Scientist: The target is the MPN domain of UPF0758 protein CD630_11440 from Clostridioides difficile: KIMNPWDIQRYYMDSLRYLKKEVFKAVLLNTKNEIISDVDVSIGTLSSSLVHPREVFKEAIRRSASKIIVMHNHPSGSVEPSREDKNITSRLIKCGEIIGIEIIDHIIIGDGLYFSFKENMII

The starting design is a 66-residue minibinder: DEELLKRLLGLAKRYFSPEQFERFMEHFTKKVGTMTEEEAEDYIKTLIEMIEEWFPEDIAEEEARQ

The predicted pose of the binder on its target:
């Protein structure tokens, strides 16, 4: 059901674009690329200490997910990834590669705009 | 080491669904196939540490059963 970053960002845009705080969300997918569920990992300013791989992968295992898309919003409305956004993403990707549950994208939601790490060749 | 592998497989079988366990075993087998014995042992240790960190409550329960 999810075939590209455009599909996922359209589904979550309205729930995230107006938020006044940063929310980091893990979207859990099955082998057919269907959304099983999503979980809010962190609310408030993002940091690597607030977004811990345990919180992402524990739920992925409990829900039998095969793949994960991570996303978060920027209350400013801009979508350019910060250094912390890149560090968090790299850390999660490394964990996913080790355990075999792939992080397939990180999507940043702004005010009607999105940024996909995969579309922009960052990953 | 046979004991490390046995522990890893026990943890994976306990926490993964049968479908996830199959996918995990495919991934694991491919990764170790590109490794020396020493590298594979370090990989197994890393996997054990990660799973134990993610599910600390169950590990405490298992130890209490001794």

Where does it sit?

Colleague: Against a hydrophobic patch formed by the target's Phe57, Ile61, Ile98 and Ile99, bordered by its Arg54, Lys58 and a loop containing Ser64. The binder mainly uses its second and third helices and neighbouring loops. Every structure and change in binding described here is computed, not measured.

Scientist: Take E19K with M50N. The binder's Glu19 has no lasting contact, while its Met50, in helix 3, rests against the target's Cys95 and Ile98.

Colleague: The predicted effect is negative, and the variant cannot be placed reliably. A polar asparagine probably suits that greasy spot poorly, but the charge reversal at 19 may contribute.

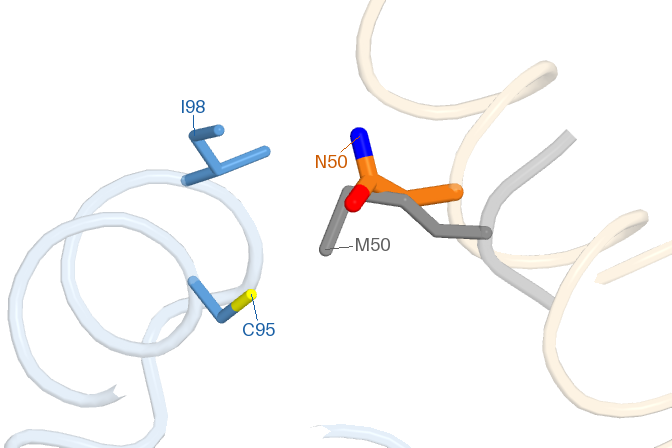
M50N beside the target's Cys95 and Ile98, with the old side chain gray, the new one orange and target residues blue. Here and below, any dashes link polar atoms that lie close in one sampled model; the discussion ignores those that don't recur across predictions.

Scientist: What about F16Y with F24S? The binder's loop residue Phe16 touches the target's Ile61 and Ile99, and Phe24, in helix 2, just grazes that Ile99.

Colleague: Strongly negative in the prediction, with no trustworthy binding position. The added hydroxyl may be awkward among isoleucines, or serine may leave a hole in the binder's core. The two cannot be separated.

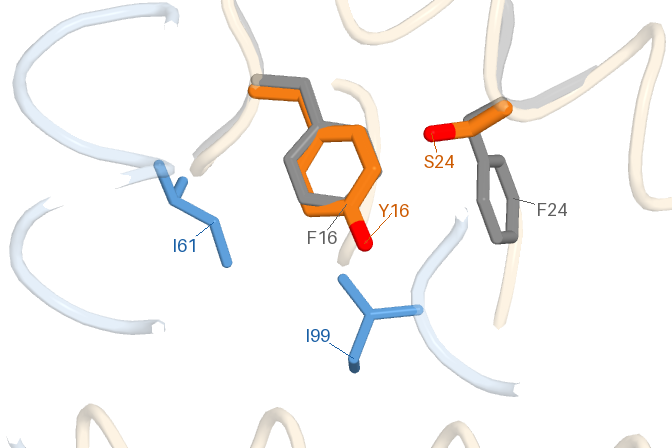
F16Y and F24S with the target's Ile61 and Ile99.

Scientist: And H27F? The binder's His27, in helix 2, hydrogen-bonds to the backbone of the target's Glu97 and lies against its Gly100.

Colleague: The predicted effect is positive, so this becomes the incumbent, the best design so far. Phe27 covers the target's Ile99 and Gly100. The binder's Arg23 gains a hydrogen bond to the target's Ser64 backbone, while Lys31 loses its salt bridge to Glu97. Glycine leaves room for a flat ring, and nonpolar burial apparently outweighs the lost polar links.

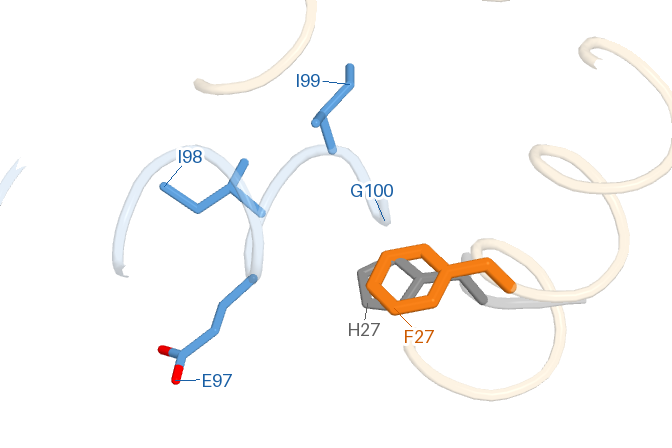
H27F with target residues Glu97 to Gly100.

Scientist: Suppose F27M then replaces that ring over the target's Ile99 and Gly100.

Colleague: That has a large negative predicted effect. Methionine reaches both, plus the target's Ile98, but the binder's Ser17 and Arg23 lose hydrogen bonds to the target's Ser64, and Tyr43 stops nestling against Ile98. A rigid ring may seat the binder better than a flexible chain.

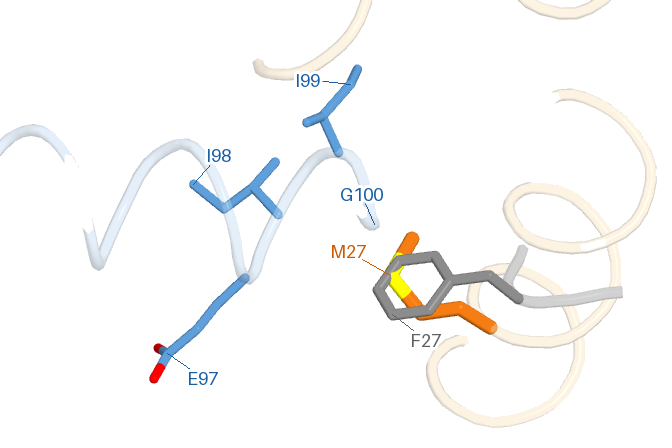
F27M with target residues Glu97 to Gly100.

Scientist: How about Q20F with W54F? The binder's Gln20, in helix 2, touches the target's Ile61 and Ser64 and hydrogen-bonds to its Ala65 backbone. Trp54, in helix 3, spans the target's Arg54, Phe57, Ile61, Cys95 and Ile99.

Colleague: Together they have a positive predicted effect, and both enter the incumbent. Phe20 keeps the target's Ile61 and Ser64 and adds Ile101. Phe54 meets its Pro53, Arg54, Phe57 and Ile61. The binder's Met50 now reaches the target's Ile99 as Ile51 leaves it, and the binder's Glu57 pairs with the target's Arg54. Better hydrophobic fit is plausible, though neither mutation alone can be credited.

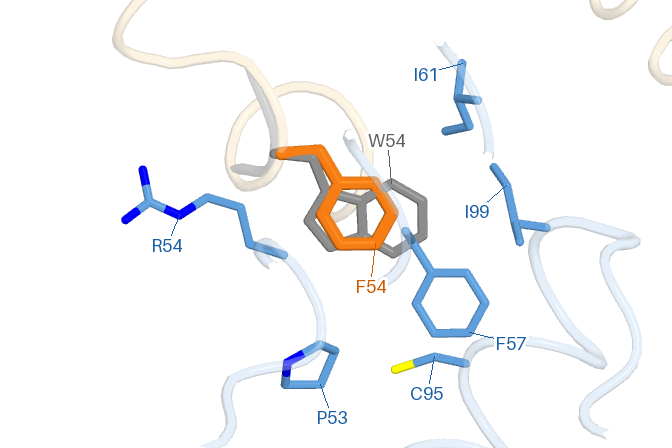
W54F among the target's Pro53, Arg54, Phe57, Ile61, Cys95 and Ile99.

Scientist: What does F20I do, given that the binder's Phe20 contacts the target's Ile61, Ser64 and Ile101?

Colleague: Its predicted effect is sharply negative. Ile20 retains only Ser64, and the binder's Met50 slips off the target's Ile99. The shorter, branched side chain seems unable to bridge the two isoleucines, so hydrophobicity alone is insufficient.

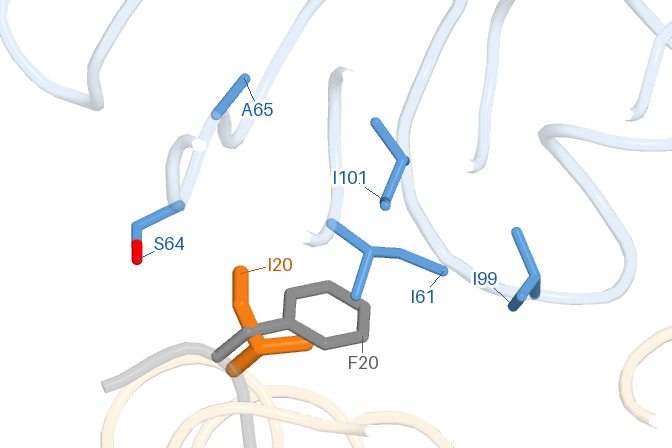
F20I with the target's Ile61, Ser64, Ala65, Ile99 and Ile101.

Scientist: Consider S17P. The binder's Ser17, in the loop before helix 2, hydrogen-bonds to the target's Ser64.

Colleague: The prediction is positive, and the incumbent takes it up. Pro17 gives up that bond and sits against the target's Ile61 and Arg62. It likely helps by adding nonpolar contact and stiffening the loop.

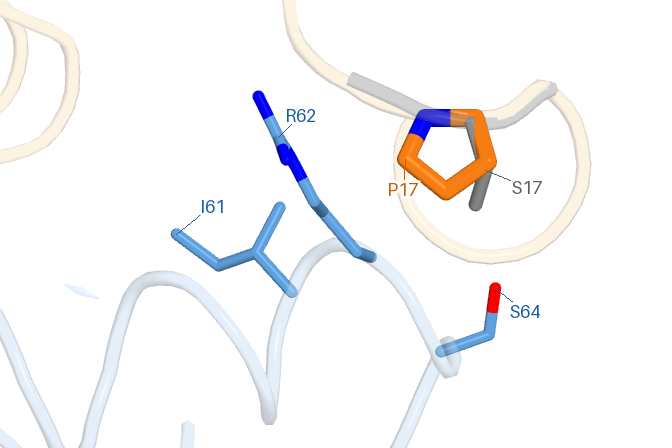
S17P with the target's Ile61, Arg62 and Ser64.

Scientist: And F55E? The binder's Phe55, in the loop after helix 3, leans on the target's Lys58 and Ile61.

Colleague: A negative effect is predicted. Glu55 still touches Lys58 but forms no salt bridge and loses Ile61, while the binder's Pro56 leaves the target's Arg54. Despite the nearby positive charge, this position seems to need nonpolar surface.

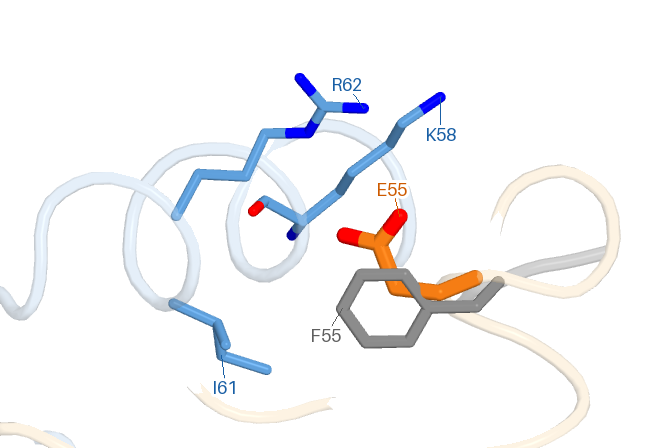
F55E with the target's Lys58, Ile61 and Arg62.

Scientist: Now E19I with F54D. The binder's Glu19 has come to touch the target's Ser64, and Phe54 contacts its Arg54, Phe57 and Ile61.

Colleague: The predicted effect is large and negative. Ile19 only brushes Ser64, and Asp54 keeps just the target's Arg54. A carboxylate facing the hydrophobic patch is the likelier cause, although neither mutation is isolated.

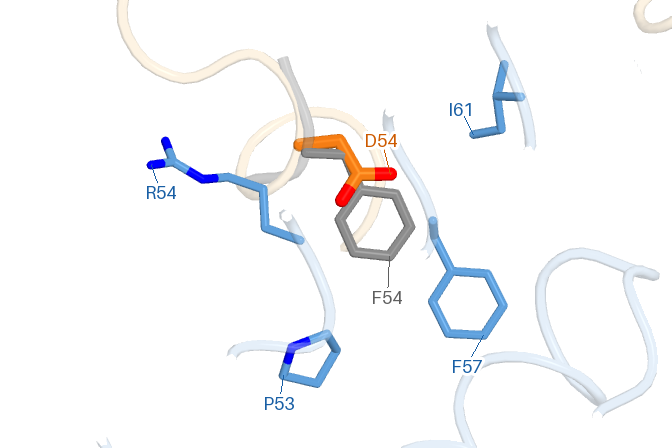
F54D with the target's Pro53, Arg54, Phe57 and Ile61.

Scientist: What of E53D? The binder's Glu53, in helix 3, makes only glancing contact with the target's Arg54.

Colleague: It is predicted to be neutral, so the incumbent stands. Asp53 forms a salt bridge with that arginine, but an exposed ion pair competes with water and may gain little.

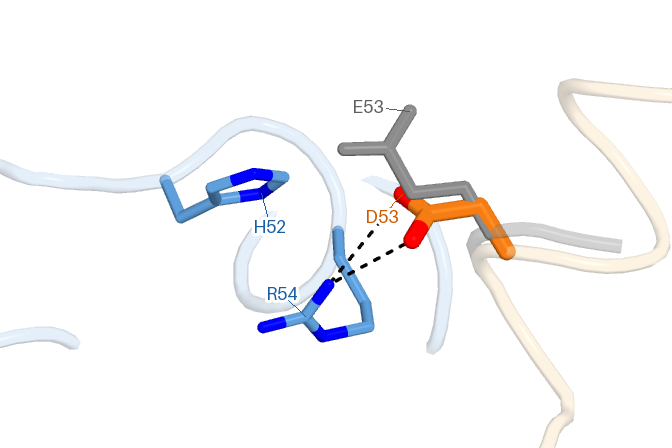
E53D with the target's His52 and Arg54.

Scientist: Then F54I, changing the binder ring that meets the target's Arg54, Phe57 and Ile61?

Colleague: There is essentially no predicted change, and Phe54 stays. Ile54 touches the target's Arg54 and Lys58, while the binder's Met50 picks up the target's Phe57. That neighbour may compensate, making a ring optional here.

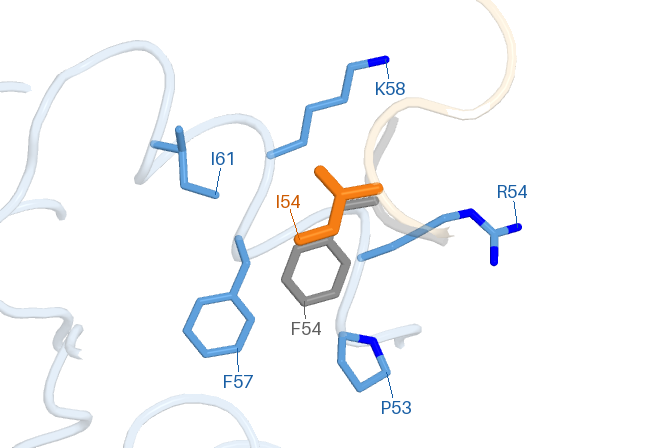
F54I with the target's Pro53, Arg54, Phe57, Lys58 and Ile61.

Scientist: How does M50L fare? The binder's Met50 lies across the target's Cys95, Ile98 and Ile99.

Colleague: Predicted binding is about the same, and the incumbent is kept. Leu50 contacts only Ile98, but the binder's Phe54 reaches the target's Ile99. These two hydrophobic positions appear to cover for each other.

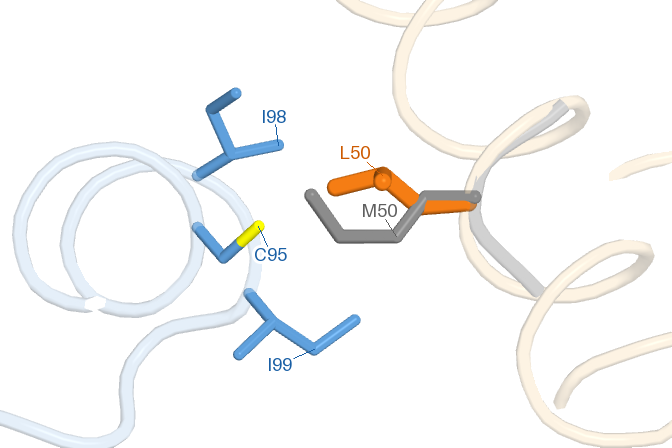
M50L with the target's Cys95, Ile98 and Ile99.

Scientist: And F55W, where the binder's Phe55 rests on the target's Lys58 and Ile61?

Colleague: The predicted effect is neutral, so it is not adopted. Trp55 holds both contacts, and the binder's Phe54 backbone gains a hydrogen bond to the target's Lys58. Either ring presumably covers enough of Ile61.

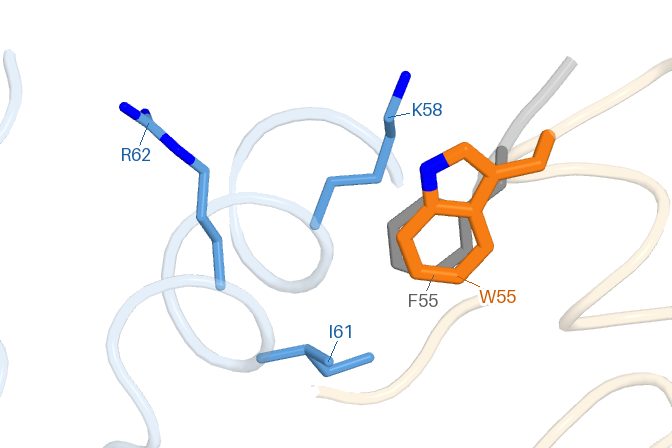
F55W with the target's Lys58, Ile61 and Arg62.

Scientist: Take F27L with E53Y. The binder's Phe27 covers the target's Ile99 and Gly100, and Glu53 skims its Arg54.

Colleague: This pair comes out negative in the prediction. Leu27 hardly reaches Gly100, and Tyr53 lies against the target's Arg54. The binder's Lys31 gains a hydrogen bond to the target's Glu97 backbone, but Tyr43 loses its packing with Ile98. The resemblance to F27M points to the missing ring, without clearing the tyrosine.

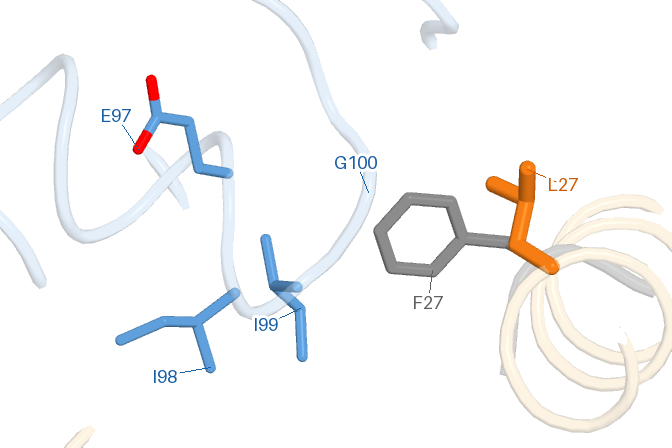
F27L with target residues Glu97 to Gly100.

Scientist: What about D58E? The binder's Asp58, in helix 4, has no consistent contact with the target.

Colleague: Its predicted effect is positive, and it joins the incumbent. Glu58 forms salt bridges with the target's Lys58 and Arg62. The extra methylene probably brings the same charge within reach of both.

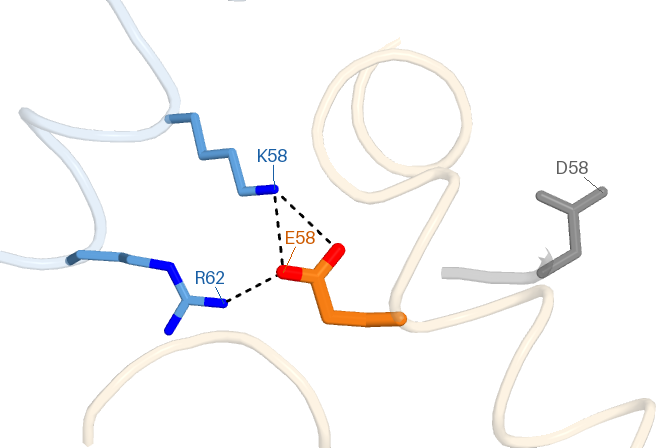
D58E with the target's Lys58 and Arg62, the old binder laid onto the new pose.

Scientist: And K45R? The binder's Lys45, in helix 3, has no regular partner on the target.

Colleague: The prediction is effectively unchanged, as is the incumbent. Arg45 finds no partner either. The binder's Glu57 loses its salt bridge to the target's Arg54, at no evident cost.

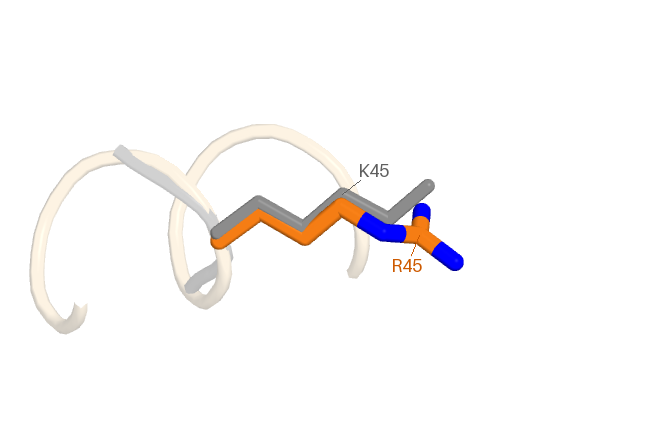
K45R, with no target residue close enough to be drawn.

Scientist: Consider T46M with L47W, in helix 3. The binder's Thr46 touches the target's Ile98, and Leu47 its Ile98 and Ile99.

Colleague: Here the predicted effect is negative. Met46 keeps Ile98, while Trp47 contacts the target's Ile61 and Ile99. The binder's Glu53 gains a salt bridge to the target's Arg54, but Met50 loses Cys95 and Ile98. The added bulk may displace the helix, and either mutation could be responsible.

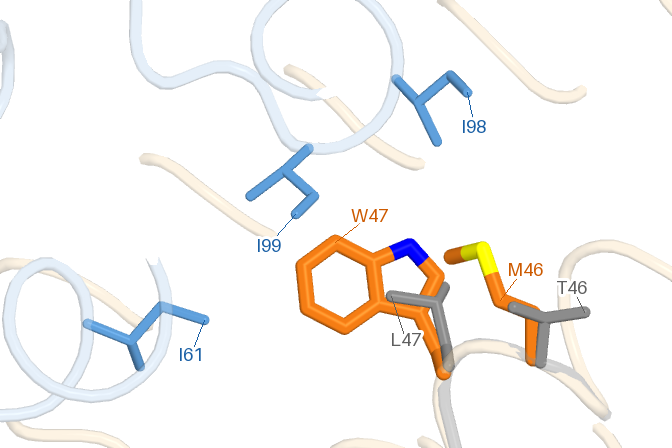
L47W and T46M with the target's Ile61, Ile98 and Ile99, the old binder laid onto the new pose.

Scientist: How about R7K with F24W? The binder's Arg7, in helix 1, makes no sustained contact, and Phe24 lightly touches the target's Ile99.

Colleague: The predicted effect is neutral, and neither is kept. Lys7 stays out of contact, while Trp24 hydrogen-bonds to the target's Ile99 backbone. The binder's Phe27 and Phe54 gain hydrophobic contacts and Glu57 loses a salt bridge. The contacts do not explain why these gains bring no benefit.

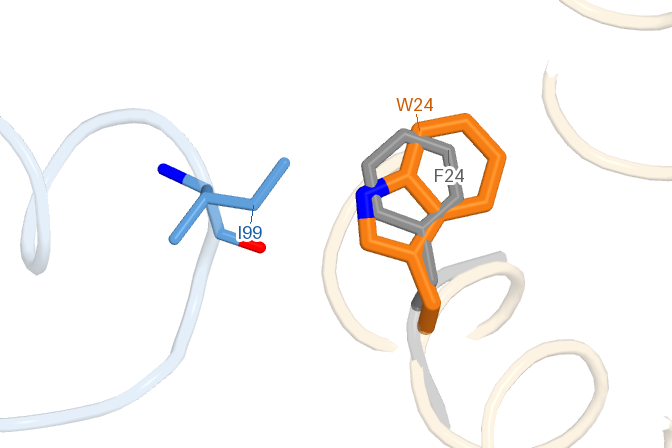
F24W with the target's Ile99.

Scientist: Which design is best overall?

Colleague: The incumbent carrying S17P, Q20F, H27F, W54F and D58E. It is predicted to bind far better than the start, with a confidently modelled interface: DEELLKRLLGLAKRYFPPEFFERFMEFFTKKVGTMTEEEAEDYIKTLIEMIEEFFPEEIAEEEARQ

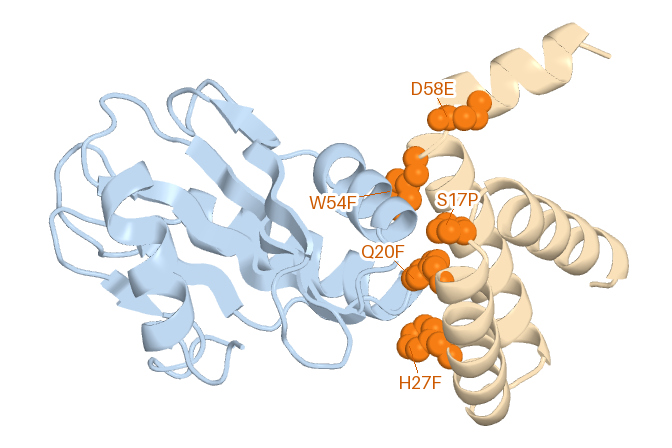
The whole final complex, target pale blue and binder pale orange, with side chains that differ from the start as orange spheres.

Scientist: So what does this target want from a binder?

Colleague: The predictions favor close hydrophobic coverage of its Phe57, Ile61, Ile98 and Ile99. On the binder, that means phenylalanine at 20 and 27, proline at 17, an aromatic at 55, and nonpolar side chains at 50 and 54, where shape is more forgiving. The binder's Phe16, Tyr43, Thr46 and Leu47 complete the patch. At the rim, they favor glutamate at binder position 58, reaching the target's Lys58 and Arg62.

They disfavor swapping the binder's rings at 20 or 27 for aliphatic chains, or putting an acid at 55. Less certainly, since these mutations come in pairs, they argue against small polar residues at 24, 50 or 54, tyrosine at 16, and extra bulk at 46 and 47. An added hydrogen bond or salt bridge does not by itself ensure a predicted gain.